The nanobody covered a patch of a bacterial bleomycin resistance protein formed mostly by loops, with contributions from helix and strand. This surface offered aromatic rings, prolines and aliphatic side chains, interspersed with polar groups available for hydrogen bonding.

Target sequence: MKFNKTIPELPVFNLEQSKQFYLDVLKFKVEYERLEEHFVFLSKDGNQVMLEEIHDSGWNTAELTYPLGRGINLSFEISAIDSFYQEIVSKEVPLFREITISRYEGADGLIVQKEFLIQDPNGYLLRFTD

Starting nanobody sequence: QVQLQESGGGLVQAGGSLRLSCTTSGFNIKYSPMSWFRQAPGEEREFVGAINNFGSGTDYADSVKGRFTISRDNAKNTFYLQMNSLKTEDTAVYYCARILGDPRDKSNAVWGQGTQVTVSS

The predicted pose of the binder on its target:
């Protein structure tokens, strides 16, 4: 497996619950995990993230309370965004932002990008784009 | 469409306990956070607490920390606020809210109708 040049590591309140959401709802897959460290490495469409359950010896800059990830969003470029969006909607996952089509002028003409946002169990804003 | 309905309010003596319920529809509760707010007469709605979609992460206002507990029963589409060691200053209309993003941000809330809690001395 080739590691991306940047891979976010997300502290989570409960690893098994977060794993369930990322695998079952978002269709990420487990690349590997470290059982004793409550750690998992996930991927989807070339995107890579690590999840680690919050613990006292973690590299926390402050106390971690809900919601996590305040002020950021993580952008995931995925294939087949329309079908993925319909799966999310069919599961009645609340949408932070419904799918939006942005059109803007680029150097080589009109650029069209679809995106939508959801919030994971920890509060992280997840942005999905095509 | 998202709908929220609070219940369980009433009159209780100081030092007592009360449990509020919020029943929901129009979204999958197991994928949604929940917040509780309250409003005393003549005041703005103030944040009480929030719980993430599985109950493993919470945040509480300092004034209720240690006395109030938010919980949820996803199978019943219901959120709870357990209020212990009640004080007269806890007298308010209590609202459940579905808020995505910052749980303290009232501008994005879907509100319930509210339930009155009155704490007598």
């Amino acid at each position: 497996m080739k590691f991306n040049k940047t891979i976010p590591e997300l502290p989570v309140f409960n690893l098994e619950q977060s794993k369930q959401f990322y695998l079952d709802v978002l269709k990420f897959k487990v690349e590997y995990e470290r059982l004793e460290e409550h750690f998992v490495f996930l991927s989807k469409d070339g995107n890579q993230v690590m999840l680690e359950e919050i613990h006292d010896s973690g590299w926390n800059t402050a106390e971690l309370t809900y919601p996590l990830g305040r002020g950021i969003n993580l952008s995931f470029e995925i294939s087949a965004i329309d079908s993925f969006y319909q799966e999310i909607v069919s599961k009645e996952v609340p949408l932070f932002r419904e799918i939006t089509i942005s059109r803007y002028e680029g150097a080589d003409g009109l650029i069209v990008q679809k995106e939508f946002l959801i919030q994971d169990p920890n509060g992280y804003l997840l942005r999905f784009t095509d | 469409q998202v709908q929220l309905q609070e219940s369980g309010g009433g009159l209780v003596q100081a030092g007592g306990s009360l449990r509020l319920s919020c029943t929901t529809s129009g979204f999958n509760i197991k994928y949604s956070p929940m917040s509780w707010f309250r409003q005393a007469p003549g005041e703005e709605r103030e944040f009480v607490g929030a719980i993430n979609n599985f109950g493993s992460g919470t945040d509480y206002a300092d004034s209720v920390k240690g006395r109030f507990t938010i919980s949820r029963d996803n199978a019943k589409n219901t959120f709870y606020l357990q209020m212990n060691s009640l004080k007269t200053e806890d007298t308010a209309v209590y609202y459940c809210a579905r808020i995505l993003g910052d749980p303290r941000d009232k501008s994005n809330a879907v509100w319930g109708q509210g339930t009155q809690v009155t704490v007598s001395s």

All structures were predicted by computation, and all effects were calculated at the modelled interface rather than measured. Residues are numbered sequentially along each chain, not by an antibody scheme.

Of the three binding loops, CDR1 initially lay against target Phe21, Val25, Tyr66 and Lys91 through Pro94. CDR2 met target Phe13, Gln17, Tyr66 and Pro121, while CDR3 reached target Tyr66, Pro67, Pro94 through Phe96, and Gln119. Each variant was made from, and compared with, the best design so far, termed the reference.

## Positions 32 and 53

The first variant combined Ser32 to Ile in CDR1 with Asn53 to Tyr in CDR2. The original residues rested against target Pro94 and Pro121, respectively. The predicted effect was strongly negative, and no reliable binding pose emerged. Added bulk may have crowded the interface, but neither substitution could be blamed individually.

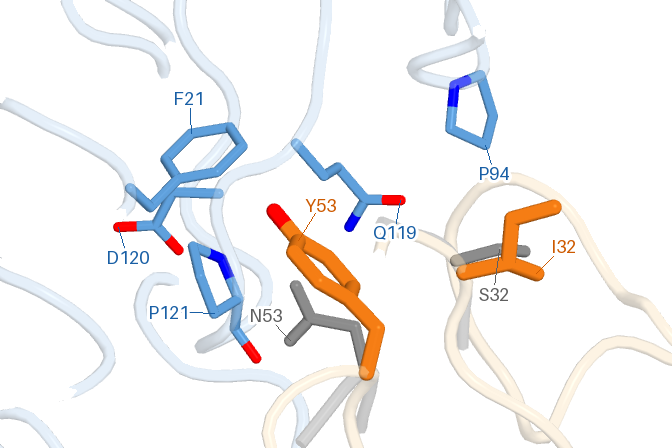
Ser32 to Ile and Asn53 to Tyr, with old side chains in gray, new ones in orange, and target residues, including Pro94 and Pro121, in blue. The close-ups each come from a single predicted structure, whose polar contacts are dashed; the text counts only contacts that most of the models share.

## Position 58

Thr58 to Glu placed a negative charge at a CDR2 position that had only grazed target Thr65 and Tyr66. The modelled interface improved, and this variant became the reference. The contacts did not explain the gain: the glutamate found no consistent partner, binder Pro33 loosened against target Tyr66, and binder Asn28 and Asn52 each lost a hydrogen bond to the target backbone.

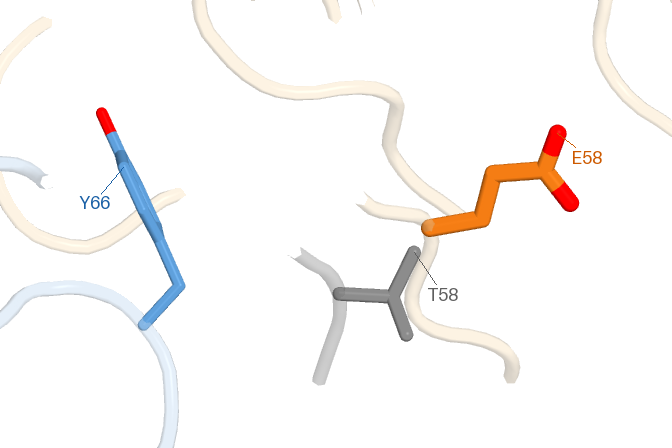
Thr58 to Glu beside target Tyr66.

## Position 101

In CDR3, Gly101 to Phe added a ring to a residue whose backbone hydrogen-bonded to target Gln119. The modelled interface deteriorated sharply, and the nanobody could not be placed with confidence. Glycine's small size and conformational freedom probably helped the loop settle against the target.

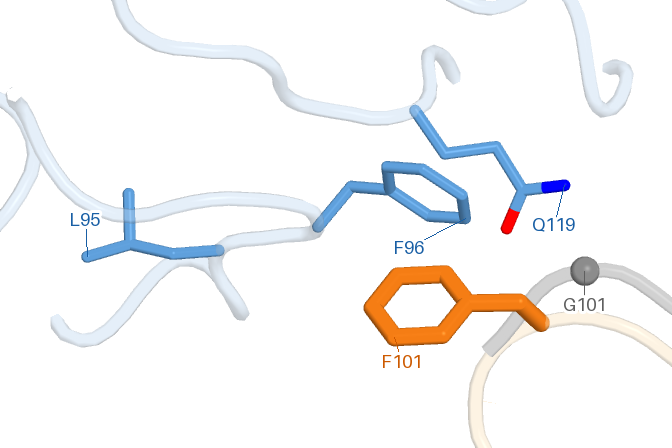
Gly101 to Phe with target Leu95, Phe96 and Gln119.

## Position 31

Tyr31 to Asn exchanged the CDR1 ring lying against target Phe21, Val25 and Val93 for a short amide. A large negative effect was predicted, with no dependable pose. Asparagine was probably too small and polar to cover this hydrophobic cluster.

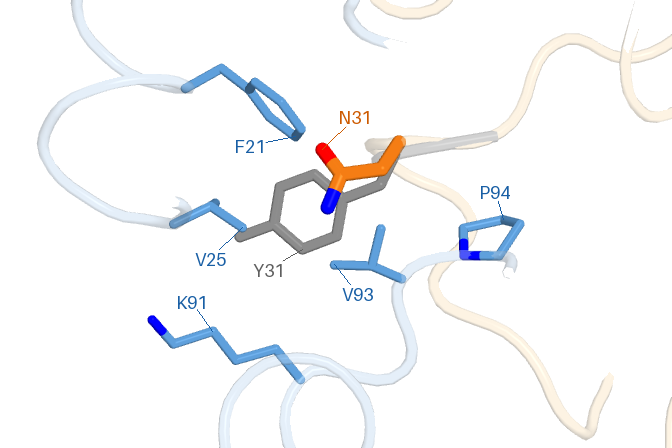
Tyr31 to Asn, overlaid on the reference pose, with target Phe21, Val25 and Val93.

## Positions 31 and 102

Tyr31 to Gln, facing the same cluster, was paired with Asp102 to Glu in CDR3, where the aspartate made marginal contact with target Pro67. The predicted effect was severely negative, and the binding pose was uncertain. Loss of the tyrosine ring would account for both this result and the previous one, although a contribution from binder Glu102 could not be excluded.

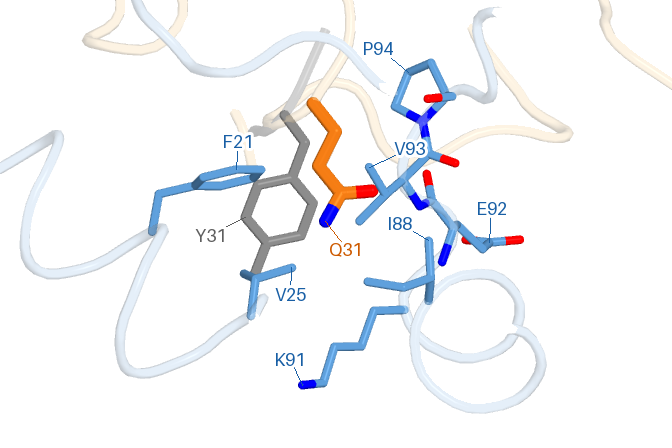
Tyr31 to Gln, overlaid on the reference pose, with target Phe21, Val25 and Val93.

## Position 54

Phe54 to Leu altered a CDR2 residue that contacted target Gln17, Phe21 and Pro121 and hydrogen-bonded to that glutamine through its backbone. The modelled interface deteriorated. Leucine still lay against target Gln17 and Pro121, but lost the hydrogen bond and the Phe21 contact. Binder Asn28, Pro33 and Asn52 recovered their starting contacts without offsetting this, suggesting that a broad aromatic face suited the site better than a branched chain.

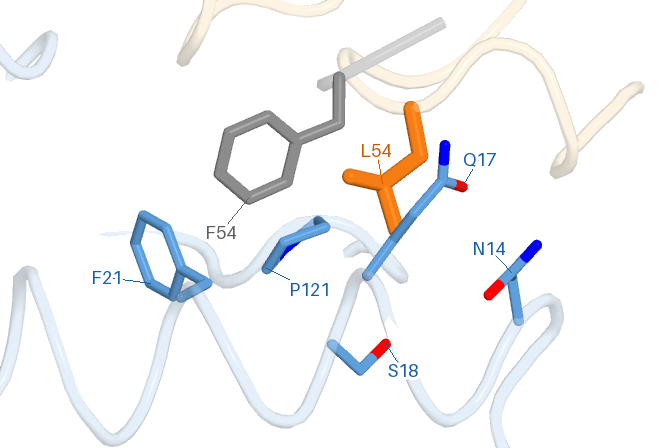
Phe54 to Leu among target Gln17, Phe21 and Pro121.

## Position 55

The neighbouring CDR2 substitution, Gly55 to Leu, replaced a residue that just brushed target Gln17. The modelled interface scored essentially the same, so the reference kept its glycine. Leucine did reach target Phe13, but the added contact may have been balanced by the cost of replacing a flexible loop residue.

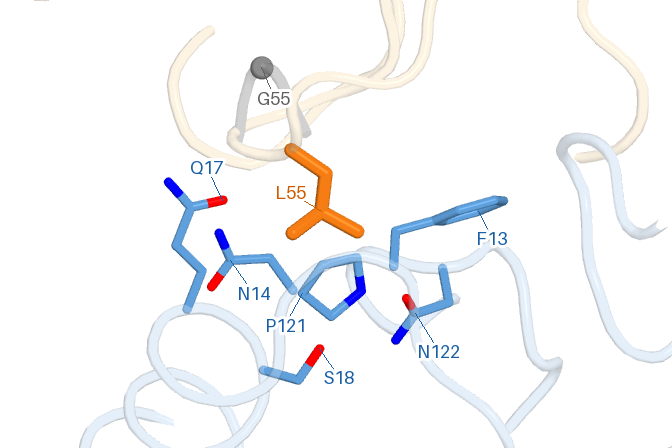
Gly55 to Leu near target Phe13, Asn14 and Gln17.

## Positions 100 and 101

Leu100 to Glu and Gly101 to Leu were made together in CDR3. The original leucine sat against target Pro94 and Phe96, and the glycine backbone bonded to target Gln119. The predicted effect was strongly negative, leaving no credible pose. A charge on a nonpolar patch, bulk in place of glycine, or both could have been responsible.

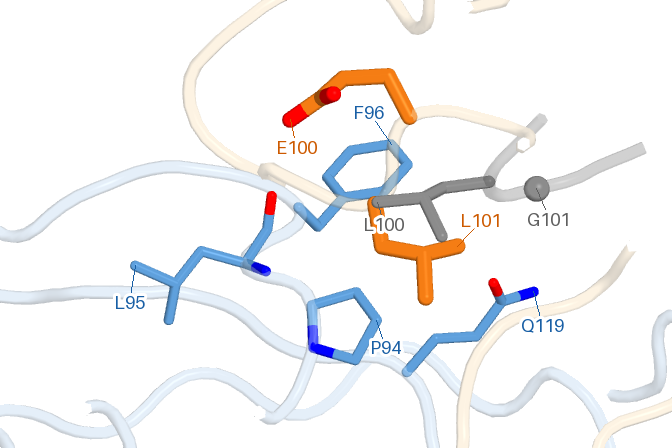
Leu100 to Glu and Gly101 to Leu, overlaid on the reference pose, with target Pro94, Phe96 and Gln119.

## Position 26

Gly26 to Asn changed a CDR1 residue in glancing contact with target Glu92. Its predicted effect was negative. Asparagine engaged that glutamate no more than glycine had, while binder Phe54 lost target Phe21 and binder Pro33 regained target Tyr66. The penalty may therefore have been indirect, arising from a shift in how the loops sat.

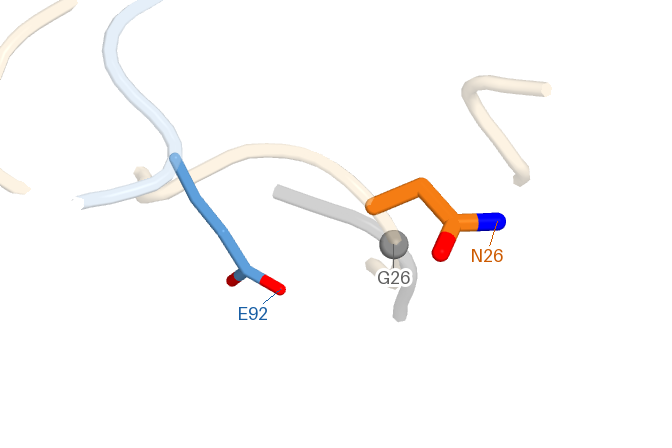
Gly26 to Asn beside target Glu92.

## Position 33

Pro33 to Ile removed a CDR1 proline that only skimmed target Tyr66 in the reference. The modelled interface deteriorated greatly, and no trustworthy pose was obtained. So slight a contact could hardly explain this, and the proline may instead have mattered by restraining the backbone.

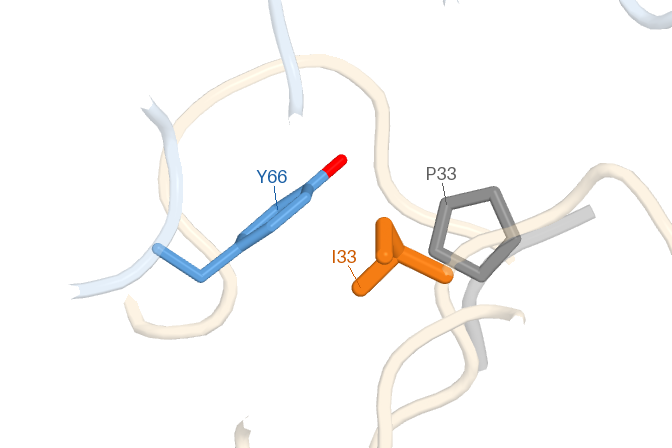
Pro33 to Ile beside target Tyr66.

## Position 27

Phe27 to Arg introduced a positive charge into CDR1, where the phenylalanine lightly touched target Glu92. A negative effect was predicted. Arginine remained in marginal contact and formed no salt bridge. Binder Asn28 exchanged its backbone-to-backbone bond with target Glu92 for another hydrogen bond to that residue, and binder Pro33 and Asn52 regained their starting contacts. The phenylalanine may have served mainly to support the shape of CDR1.

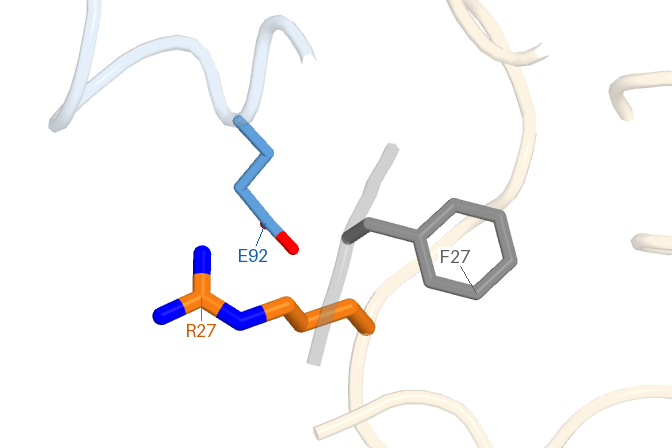
Phe27 to Arg with target Glu92.

## Positions 28 and 54

This variant joined Asn28 to Tyr in CDR1 with Phe54 to Val in CDR2. The asparagine lay against target Glu92 and shared a backbone hydrogen bond with it, while the phenylalanine covered target Gln17, Phe21 and Pro121. The predicted effect was heavily negative, with no well-defined pose. Valine plausibly covered too little surface, as leucine had, but the part played by binder Tyr28 was not isolated.

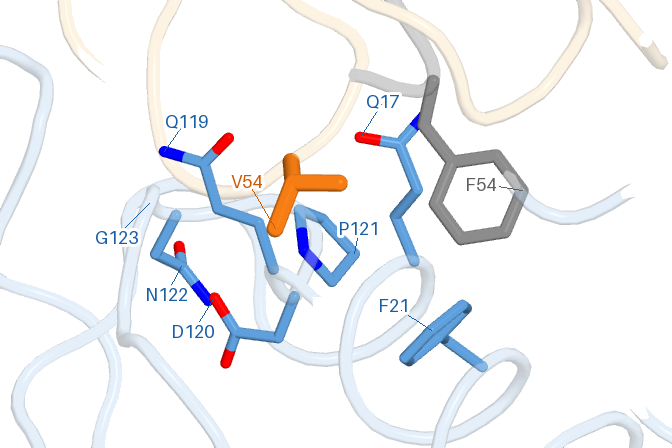
Phe54 to Val, overlaid on the reference pose, with target Gln17, Phe21 and Pro121.

## Position 33 revisited

Pro33 to Lys put a long, charged side chain at the CDR1 site bordering target Tyr66. Deterioration of the modelled interface was severe, and the nanobody again lacked a reliable placement. Since hydrophobic and charged replacements fared alike, the proline's compact, rigid ring was probably the relevant feature.

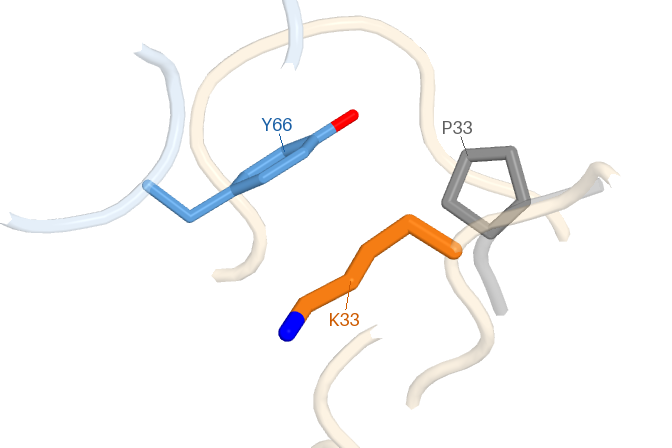
Pro33 to Lys with target Tyr66.

## Position 53

Asn53 to Met replaced a CDR2 amide that hydrogen-bonded to the backbone of target Asp120 and leaned on target Pro121. The predicted effect was positive, and Met53 joined Glu58 in the reference. Methionine gave up the hydrogen bond but packed against target Phe21, Asp120 and Pro121, while binder Phe54 lost its own contact with Phe21. A flexible, unbranched chain probably fitted this largely nonpolar site, perhaps more easily than the rigid tyrosine of the first variant.

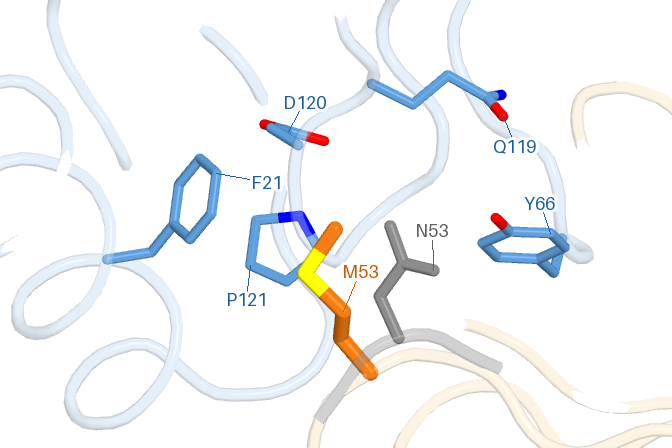
Asn53 to Met among target Phe21, Asp120 and Pro121.

## Position 101 revisited

Gly101 to Phe was repeated with binder Met53 present, the glycine backbone still bonding to target Gln119. The modelled interface deteriorated, though less steeply than before. Phenylalanine kept the hydrogen bond and packed against target Phe96 and Gln119. However, binder Leu100 lost target Phe96, and binder Asn28 lost its backbone bond to target Glu92. The ring appeared to gain its contacts at the expense of existing ones.

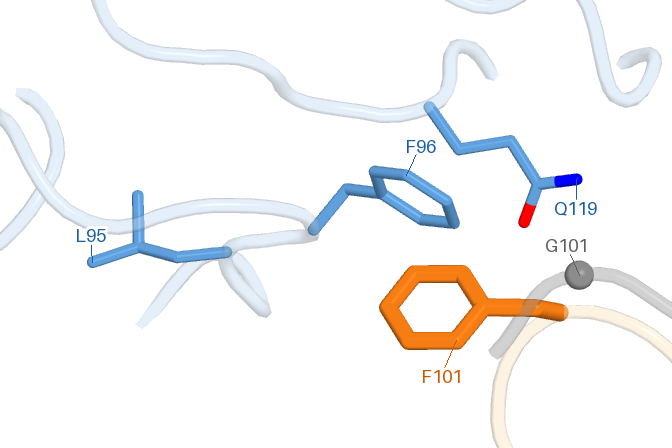
Gly101 to Phe near target Leu95, Phe96 and Gln119.

## Positions 58 and 100

Glu58 to Thr restored the starting residue in CDR2, and Leu100 to Ile moved a side-chain branch in CDR3. The glutamate had no stable partner, whereas the leucine contacted target Pro94 and Phe96. The modelled interface improved, and both substitutions were carried forward.

Threonine formed a backbone-to-backbone hydrogen bond with target Tyr66, and isoleucine retained only target Pro94. Binder Ala50, Phe54 and Pro103 gained packing against target Tyr66, Phe21 and Pro67, respectively. In exchange, binder Met53 lost target Asp120, and the backbone bonds from binder Asn28 and Phe54 disappeared. Closer seating on the target's Tyr66 loop may explain the gain, but neither substitution could be credited alone, particularly as glutamate had earlier outperformed threonine.

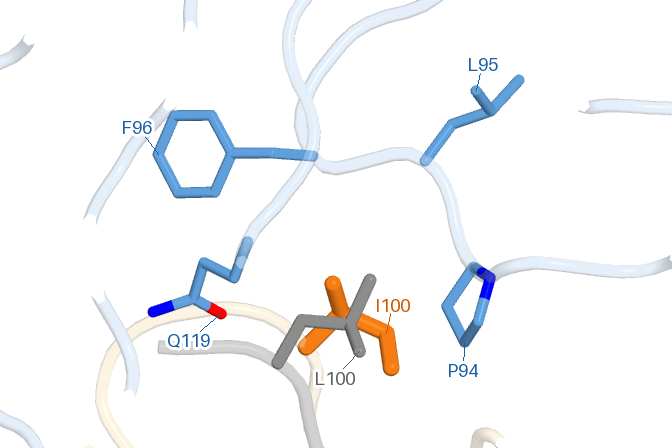
Leu100 to Ile with target Pro94, Leu95 and Phe96.

## Positions 53 and 101

Met53 to Gly removed the CDR2 side chain lying against target Phe21 and Pro121, while Gly101 to Phe enlarged the CDR3 residue bonded to target Gln119. The predicted effect was strongly negative. Binder Gly53 scarcely reached target Pro121, and binder Tyr31 lost target Val25. The new phenylalanine kept the backbone bond and contacted target Leu95, Phe96 and Gln119, while binder Pro33 and Phe54 each recovered an interaction. Because Gly101 to Phe had been unfavourable alone, losing the methionine's packing probably compounded an existing penalty.

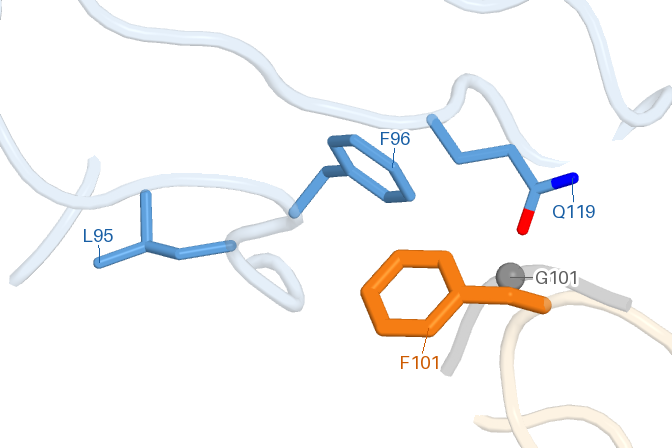
Gly101 to Phe alongside target Leu95, Phe96 and Gln119.

## Preferences of the target surface

The best design overall was the variant that introduced Ile100 and restored Thr58. It differed from the start only by Asn53 to Met and Leu100 to Ile, yet its modelled interface was greatly improved and was predicted with confidence.

Final nanobody sequence: QVQLQESGGGLVQAGGSLRLSCTTSGFNIKYSPMSWFRQAPGEEREFVGAINMFGSGTDYADSVKGRFTISRDNAKNTFYLQMNSLKTEDTAVYYCARIIGDPRDKSNAVWGQGTQVTVSS

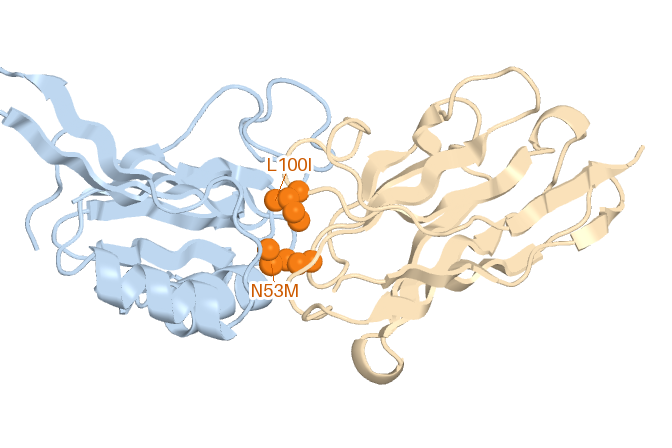
The final complex, with the target in pale blue, the binder in pale orange and the side chains that differ from the start as orange spheres.

The predictions favoured hydrophobic coverage around target Phe21 and Pro121. This came from an aromatic residue at binder position 31, which also reached target Val25 and Val93, a flexible nonpolar chain at 53, and a second aromatic ring at 54. In CDR3 they favoured an aliphatic residue at 100 against target Pro94, followed by glycine at 101 with its backbone bonded to target Gln119. Binder Ala50, Asn52, Thr58 and Pro103 gathered around target Tyr66, while binder Asn28, Asn52 and Ser56 supplied hydrogen bonds, although most of these supporting roles were not tested individually.

Within the binder, the predictions disfavoured polar amides at 31, smaller aliphatic residues at 54, bulk at 101 and, on the evidence of one paired substitution, a negative charge at 100. They also favoured retaining Gly26, Phe27 and especially Pro33, which made little contact with the target but probably held CDR1 in shape.